The target is a kinesin light chain from Rotaria, possibly a single domain of it.

Target sequence: MGEYSKALEYFKKSNKIWEISLPSNHPDLASSYNNIGGVYKNMGKYSKALEFYEKSLKIREISLPSNHPDFAQSYNNIGSMFKNMGEYSEALKYYERANKINQQSLPANHPRIASDYNNIGAVYDNMGEYSKALESSQFSYILQQHRCSV

Starting nanobody, numbered sequentially along the chain: EVQLVESGGGLVEAGGSLRLSCVASGLTYGNYLLAWFRQVPGQEREFVSHIDTDDGSTYYADSVKGRFTISRDNAKNAMYLQMNELKPDDTAVYYCAAIRLVRYGGNRVPAAVFWGQGTQVTVSS

Folding the sequences together gives this model.
Amino acid sequence: MGEYSKALEYFKKSNKIWEISLPSNHPDLASSYNNIGGVYKNMGKYSKALEFYEKSLKIREISLPSNHPDFAQSYNNIGSMFKNMGEYSEALKYYERANKINQQSLPANHPRIASDYNNIGAVYDNMGEYSKALESSQFSYILQQHRCSV
Amino acid sequence: EVQLVESGGGLVEAGGSLRLSCVASGLTYGNYLLAWFRQVPGQEREFVSHIDTDDGSTYYADSVKGRFTISRDNAKNAMYLQMNELKPDDTAVYYCAAIRLVRYGGNRVPAAVFWGQGTQVTVSS
């Protein structure tokens, strides 16, 4: 626990240097907010983590095309926070957006796509949507089988 | 210790050009972003451009993109800002800065900022 508090202090100081040193649409500023969000996530402070992941997403929306892979990272981080907070409908919305982007920008057998289906399946399982959860897990299994053929 | 000295400022007519220089001394070895900022009295300091001492990559504020070019001379520990197509809105005190970068948990983060004294650029209409 003290390790996360020291990491948070360090990243907040570094973020202040970036905030005064970079324009508002600079990718290093988005990465800095994402780092702070990650520390709050590791501390179990999901609402605070969500706040900083959304700050990072807002910068990316200004600076990147709508199908850029960094959006998939942002959507997965936000979806994970909503899931941990019990907001399953919101979590599903963000995980599905991440999956769509990854399918458009990555090879079909990329491990991130299988991971996206597992994330979606986990949310459906928590919602009691067991048929949809099974379907998503089967899709992930099929994609992993293609990679294991080598 | 670390000293940054700017030069090359002055008065120029709109549409003209100036080249700013910044000579650095006392920088410990390591990775830096060398940067230009500008400030108009009564306003916050505004980012202009930076160059990475490790890979030479550059970044520009939208307001100067295509008109300004940042460069450096490793042998002289100097960096430059070529300012073309100057506008009255470019009037400001221009500051040189060095931002020391370190690694923390595999992330590259800023650790310190060193500032020069500034050089006045005035663009008349």

Every structure and binding effect here is a model's prediction, and none is an experimental finding.

What does A112S do in the binder's CDR3?

Prediction: The swap is damaging. A112 only grazes target I17, yet with serine the model cannot place the binder reliably. So faint a contact hardly explains the loss.

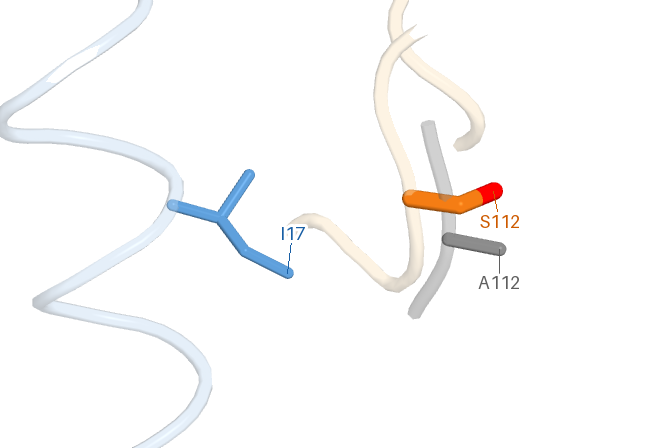
A112S beside target I17, with the old side chain gray, the new one orange and target residues blue. Here and below, any dashes link polar atoms that lie close in one sampled model; the text follows the consensus of the predictions, so the two can differ.

How does P110T fare in the same loop?

Prediction: It scores below the running best, still the starting design. Binder P110 lies against target S14, I17 and W18, and its backbone hydrogen-bonds to S14. Threonine yields no dependable pose, perhaps because a branched side chain fits this spot poorly.

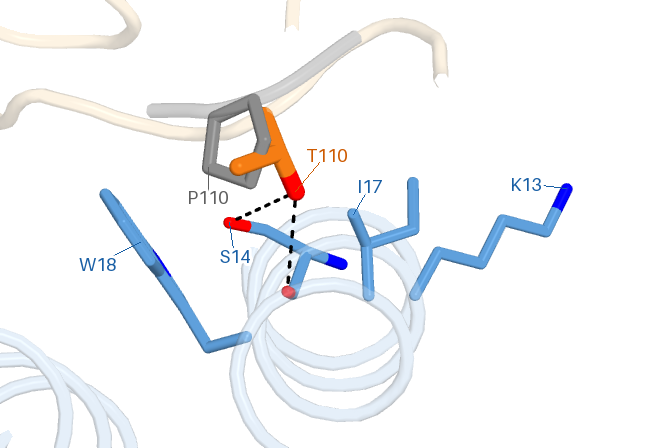
P110T with target K13, S14, I17 and W18.

What about V113T, also in CDR3?

Prediction: This is damaging too. Binder V113 brushes target I17 and S21. Threonine has a similar shape but leaves the complex uncertain, hinting that a nonpolar group suits the position.

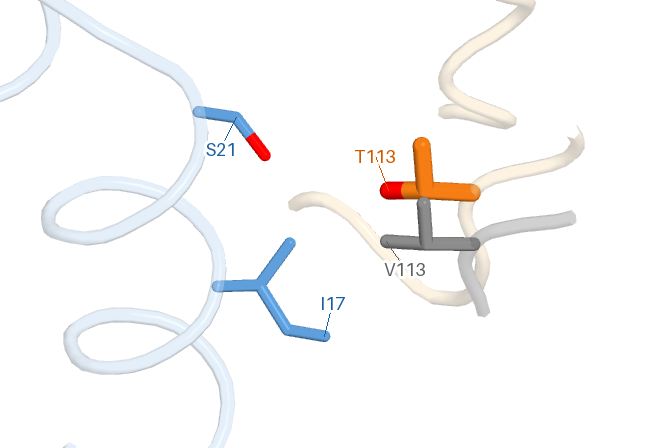
V113T with target I17 and S21.

What happens when Y59V in CDR2 joins P110I and A111P?

Prediction: The trio scores below the running best, with no trustworthy pose. It removes the binder ring resting on target H26 and P27, enlarges the residue facing S14, and puts proline near I17. Any of these could be responsible.

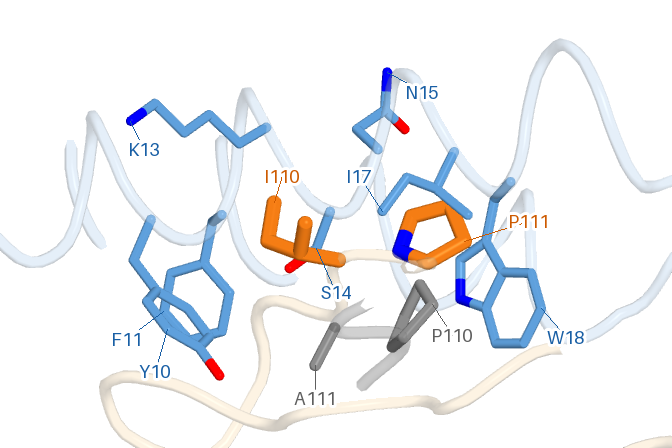
P110I and A111P laid onto the earlier design's pose, with target residues including S14, I17 and W18.

Suppose Y29P in CDR1 comes with P110A, A112P and V113L?

Prediction: The set is damaging, and the binder finds no settled position. Its Y29 had no lasting contact, while the other three residues lay near target I17. Moving a proline from 110 to 112 may reshape CDR3, but this round cannot separate the swaps.

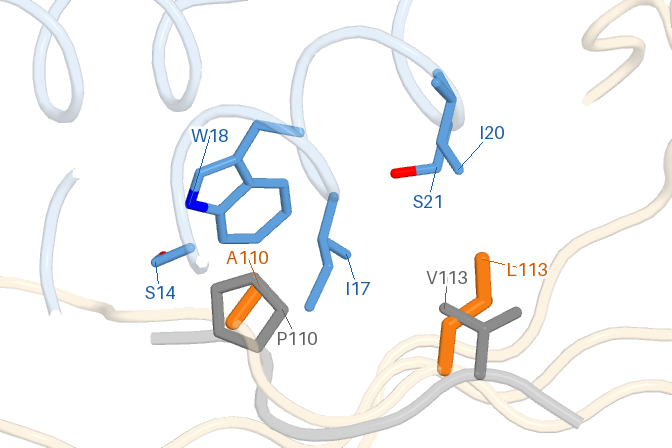
P110A and V113L with target S14, I17, W18, I20 and S21.

What comes of pairing L33Y in CDR1 with P110A?

Prediction: The pair is advantageous and becomes the running best. Binder Y33 keeps leucine's contact with target W18 and adds a hydrogen bond to D28, whose carboxylate is a natural partner for a hydroxyl. A110 retains the backbone bond to target S14 and the contacts with I17 and W18. Binder I99 also gains target S21, and V109 gains S14. The new bond is a plausible cause, though neither swap is tested alone.

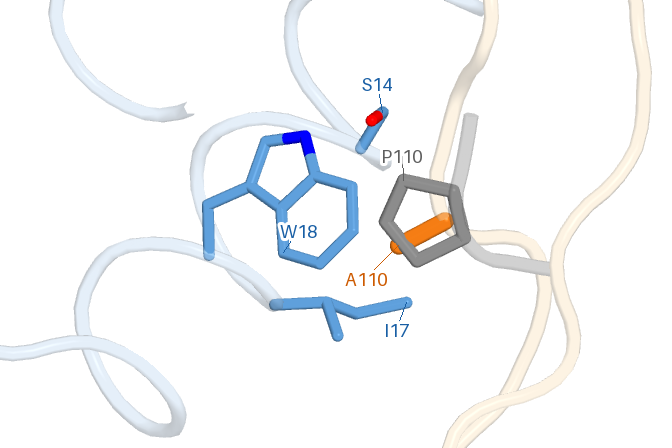
P110A with target S14, I17 and W18.

Where do Y33H, I99F and V109I take this design?

Prediction: They land far below the running best, without a credible pose. Histidine at binder 33 may not reach target D28, and phenylalanine at 99 may crowd W18 and S21. Position 109, which faced target Y10, F11 and S14, also grows, so blame stays unassigned.

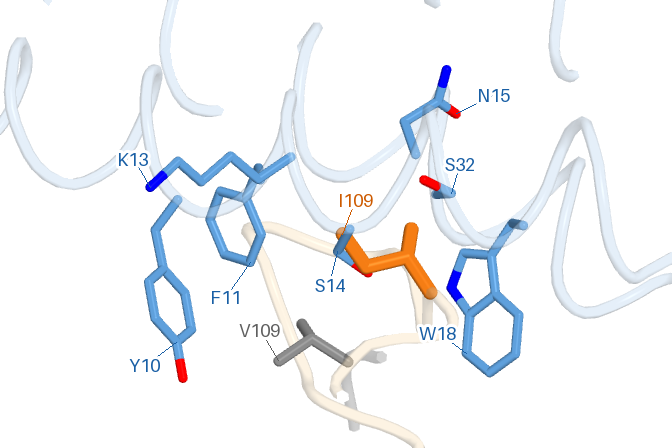
V109I laid onto the earlier design's pose, with target residues including Y10, F11 and S14.

What does Y59H do alone?

Prediction: It is severely damaging. Binder Y59 covers target P23, H26 and P27, whereas histidine keeps only H26. Prolines stack well against aromatic faces, and the smaller, more polar ring probably cannot span this loop.

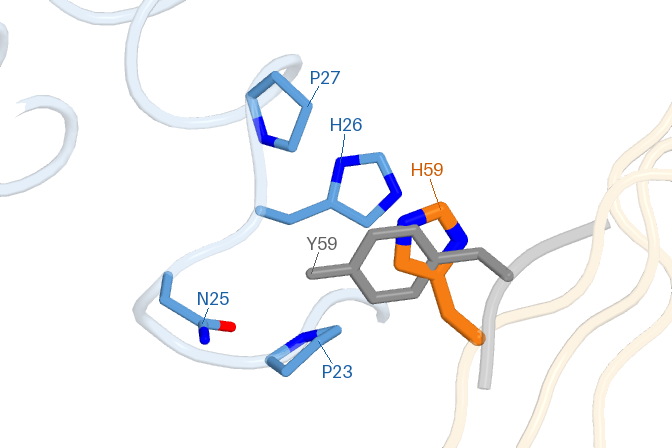
Y59H with target P23, N25, H26 and P27.

How about Y59F with L101R, N107L and A112L in CDR3?

Prediction: The group is tolerated, scoring about level with the running best, which stays. Binder F59 holds tyrosine's contacts, suggesting the hydroxyl is dispensable. R101 still meets target W18, L107 keeps F11 but loses N35, and L112 remains at the edge of I17.

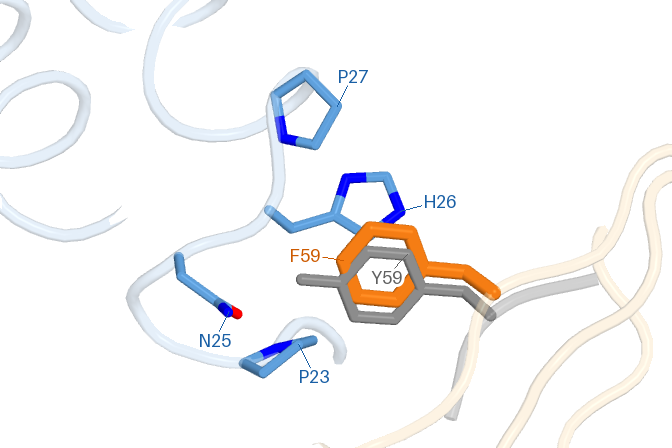
Y59F with target P23, N25, H26 and P27.

What follows from Y33W, Y59F and Y104T?

Prediction: The design falls far below the running best and has no reliable pose. Tryptophan removes the binder hydroxyl available to target D28, and threonine removes the CDR3 ring lying across target A7, Y10 and F11. Since F59 kept its contacts last round, those two are likelier causes.

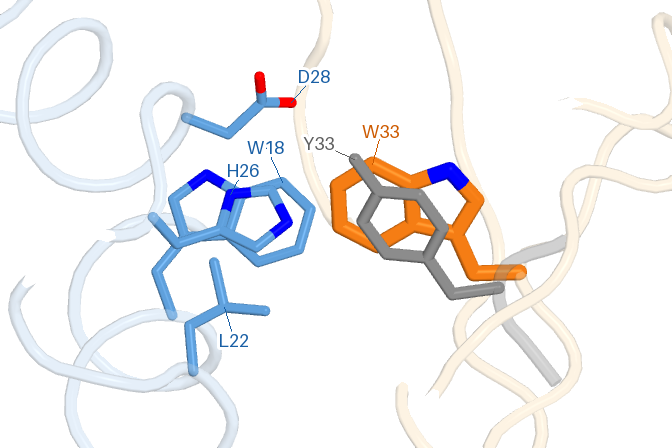
Y33W with target W18, L22, H26 and D28.

And Y29P, Y59F and V113L together?

Prediction: These are advantageous, and all three carry forward. Binder P29 makes no lasting contact, F59 covers the same loop as tyrosine, and the longer L113 shifts from target I17 to I20, a suitable hydrophobic partner. Binder A110 gains packing against target S14, while N107 loses N35. Credit cannot be divided, but A112P is now the only swap from round five absent from the running best, making it the main suspect there.

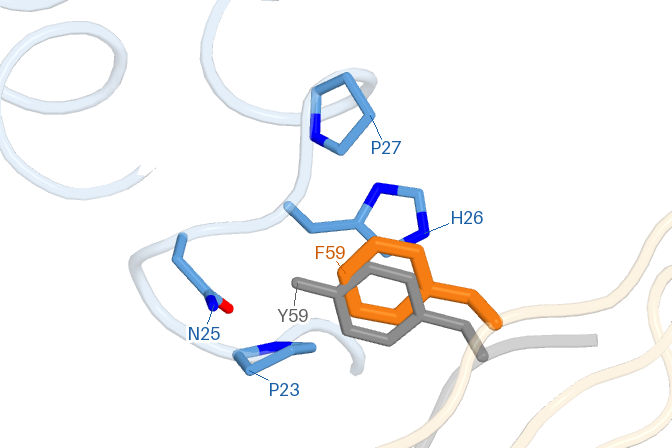
Y59F with target P23, N25, H26 and P27.

What is the effect of F59D with A111V?

Prediction: Heavy damage, with no convincing pose. A short, charged aspartate seems a poor substitute for the binder ring over target P23, H26 and P27. Binder A111 only skimmed target I17, though its swap cannot be cleared here.

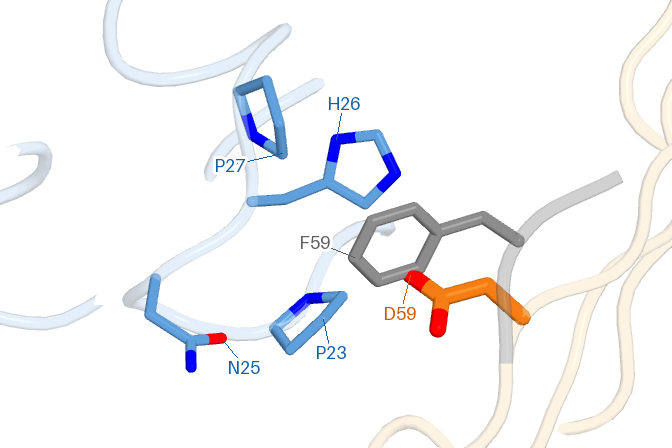
F59D with target P23, N25, H26 and P27.

How does V109I do by itself?

Prediction: It scores above the running best and is kept. In this design binder V109 touches target F11 and S14, and isoleucine also reaches Y10. The extra carbon probably fills space beside these aromatic rings, which points to the other swaps as round seven's problem.

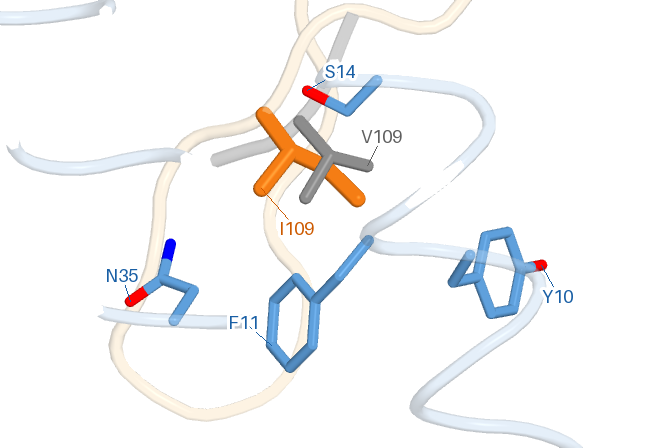
V109I with target Y10, F11, S14 and N35.

What if H50F in CDR2 accompanies F59I and L113I?

Prediction: The combination is strongly damaging. Binder F50 gives up histidine's hydrogen bond to target H26 and touches L22 instead. I59 keeps only H26 from the loop, and I113 leaves I20 for a glancing contact with I17. Binder Y33 also loses packing against target D28, and I99 loses S21. The losses are too widespread to pin on one swap.

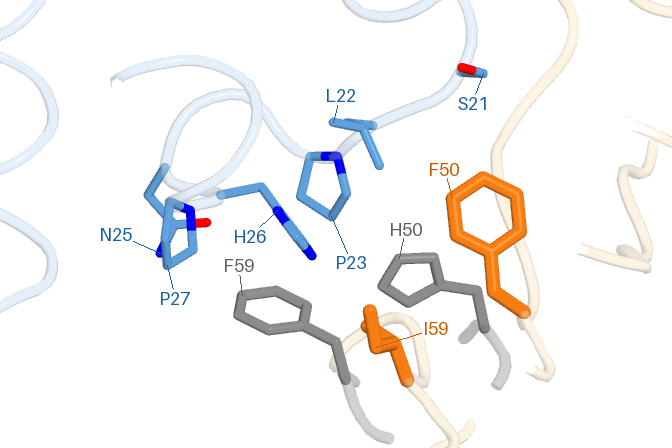
F59I and H50F with target S21, L22, P23, N25, H26 and P27.

What do L101R, R103E, G105L and A111V do in CDR3?

Prediction: Together they are advantageous and become the running best. Binder L105 meets target F11 where glycine had no steady contact, and N107 gains a hydrogen bond to N35. R101 stays against target W18, a pairing that can allow cation–π attraction. Binder E103 has no stable partner and V111 just grazes target I17, while I109 loses Y10 and A110 loses its packing against S14. The added contacts may outweigh the losses, but no swap is isolated.

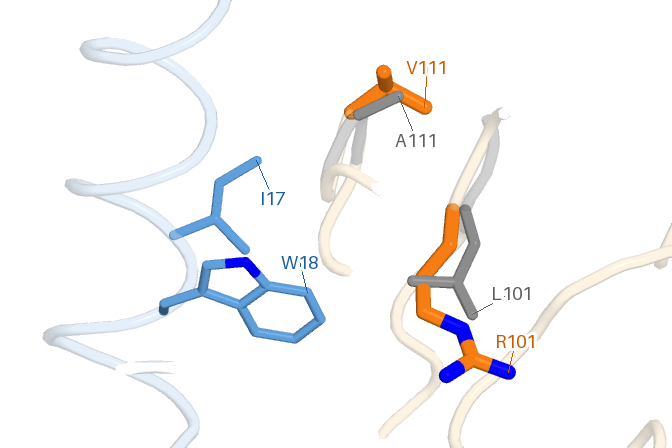
L101R and A111V with target I17 and W18.

How do Y104T, R108K and L113F compare?

Prediction: They score far below the running best. Binder T104 keeps target F11 but loses A7 and Y10, and K108, like arginine, hardly meets W18. F113 spreads over target I17, I20 and S21, and binder N107 adds packing against N35, yet the design suffers. Losing the ring at 104 is a plausible cause, as in round ten, though F113 could also be too bulky.

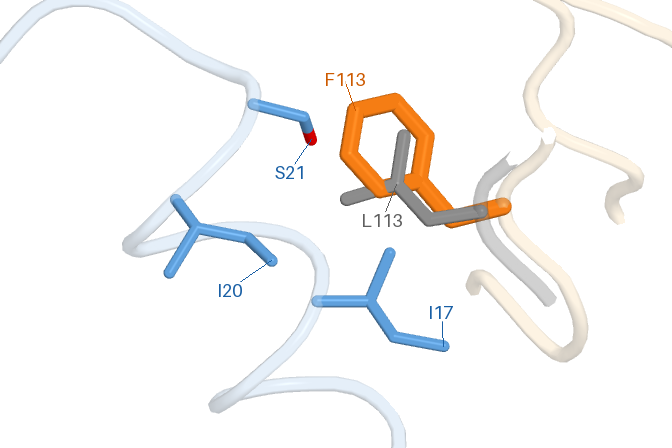
L113F with target I17, I20 and S21.

The overall best comes from round fifteen and carries Y29P, L33Y, Y59F, L101R, R103E, G105L, V109I, P110A, A111V and V113L. It scores far above the start, with a confidently predicted interface.

Its sequence: EVQLVESGGGLVEAGGSLRLSCVASGLTPGNYYLAWFRQVPGQEREFVSHIDTDDGSTFYADSVKGRFTISRDNAKNAMYLQMNELKPDDTAVYYCAAIRRVEYLGNRIAVALFWGQGTQVTVSS

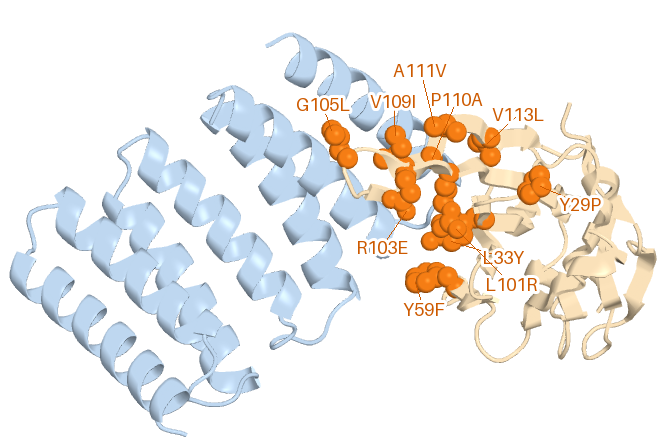
The whole final complex, with the target pale blue, the binder pale orange and side chains that differ from the start as orange spheres.

What does this target want from a binder? Along its helical face, the predictions favor largely hydrophobic cover: binder Y104 over target A7, Y10 and F11, L105 and I109 beside F11, I99 and R101 against W18, and L113 at I20. Binder 110 appears to suit a compact residue whose backbone bonds to target S14.

At the target's P23–P27 loop, they favor phenylalanine or tyrosine at binder 59, with framework F47 on P23 and F37 on nearby S21. The favored design also bonds binder Y33 to target D28, H50 to H26 and N107 to N35.

The predictions disfavor histidine at binder 59, serine at 112, and threonine at 110 or 113. Less certainly, since these swaps came in groups, they argue against nonaromatic residues at 59 or 104, proline at 112, and replacing Y33 or H50.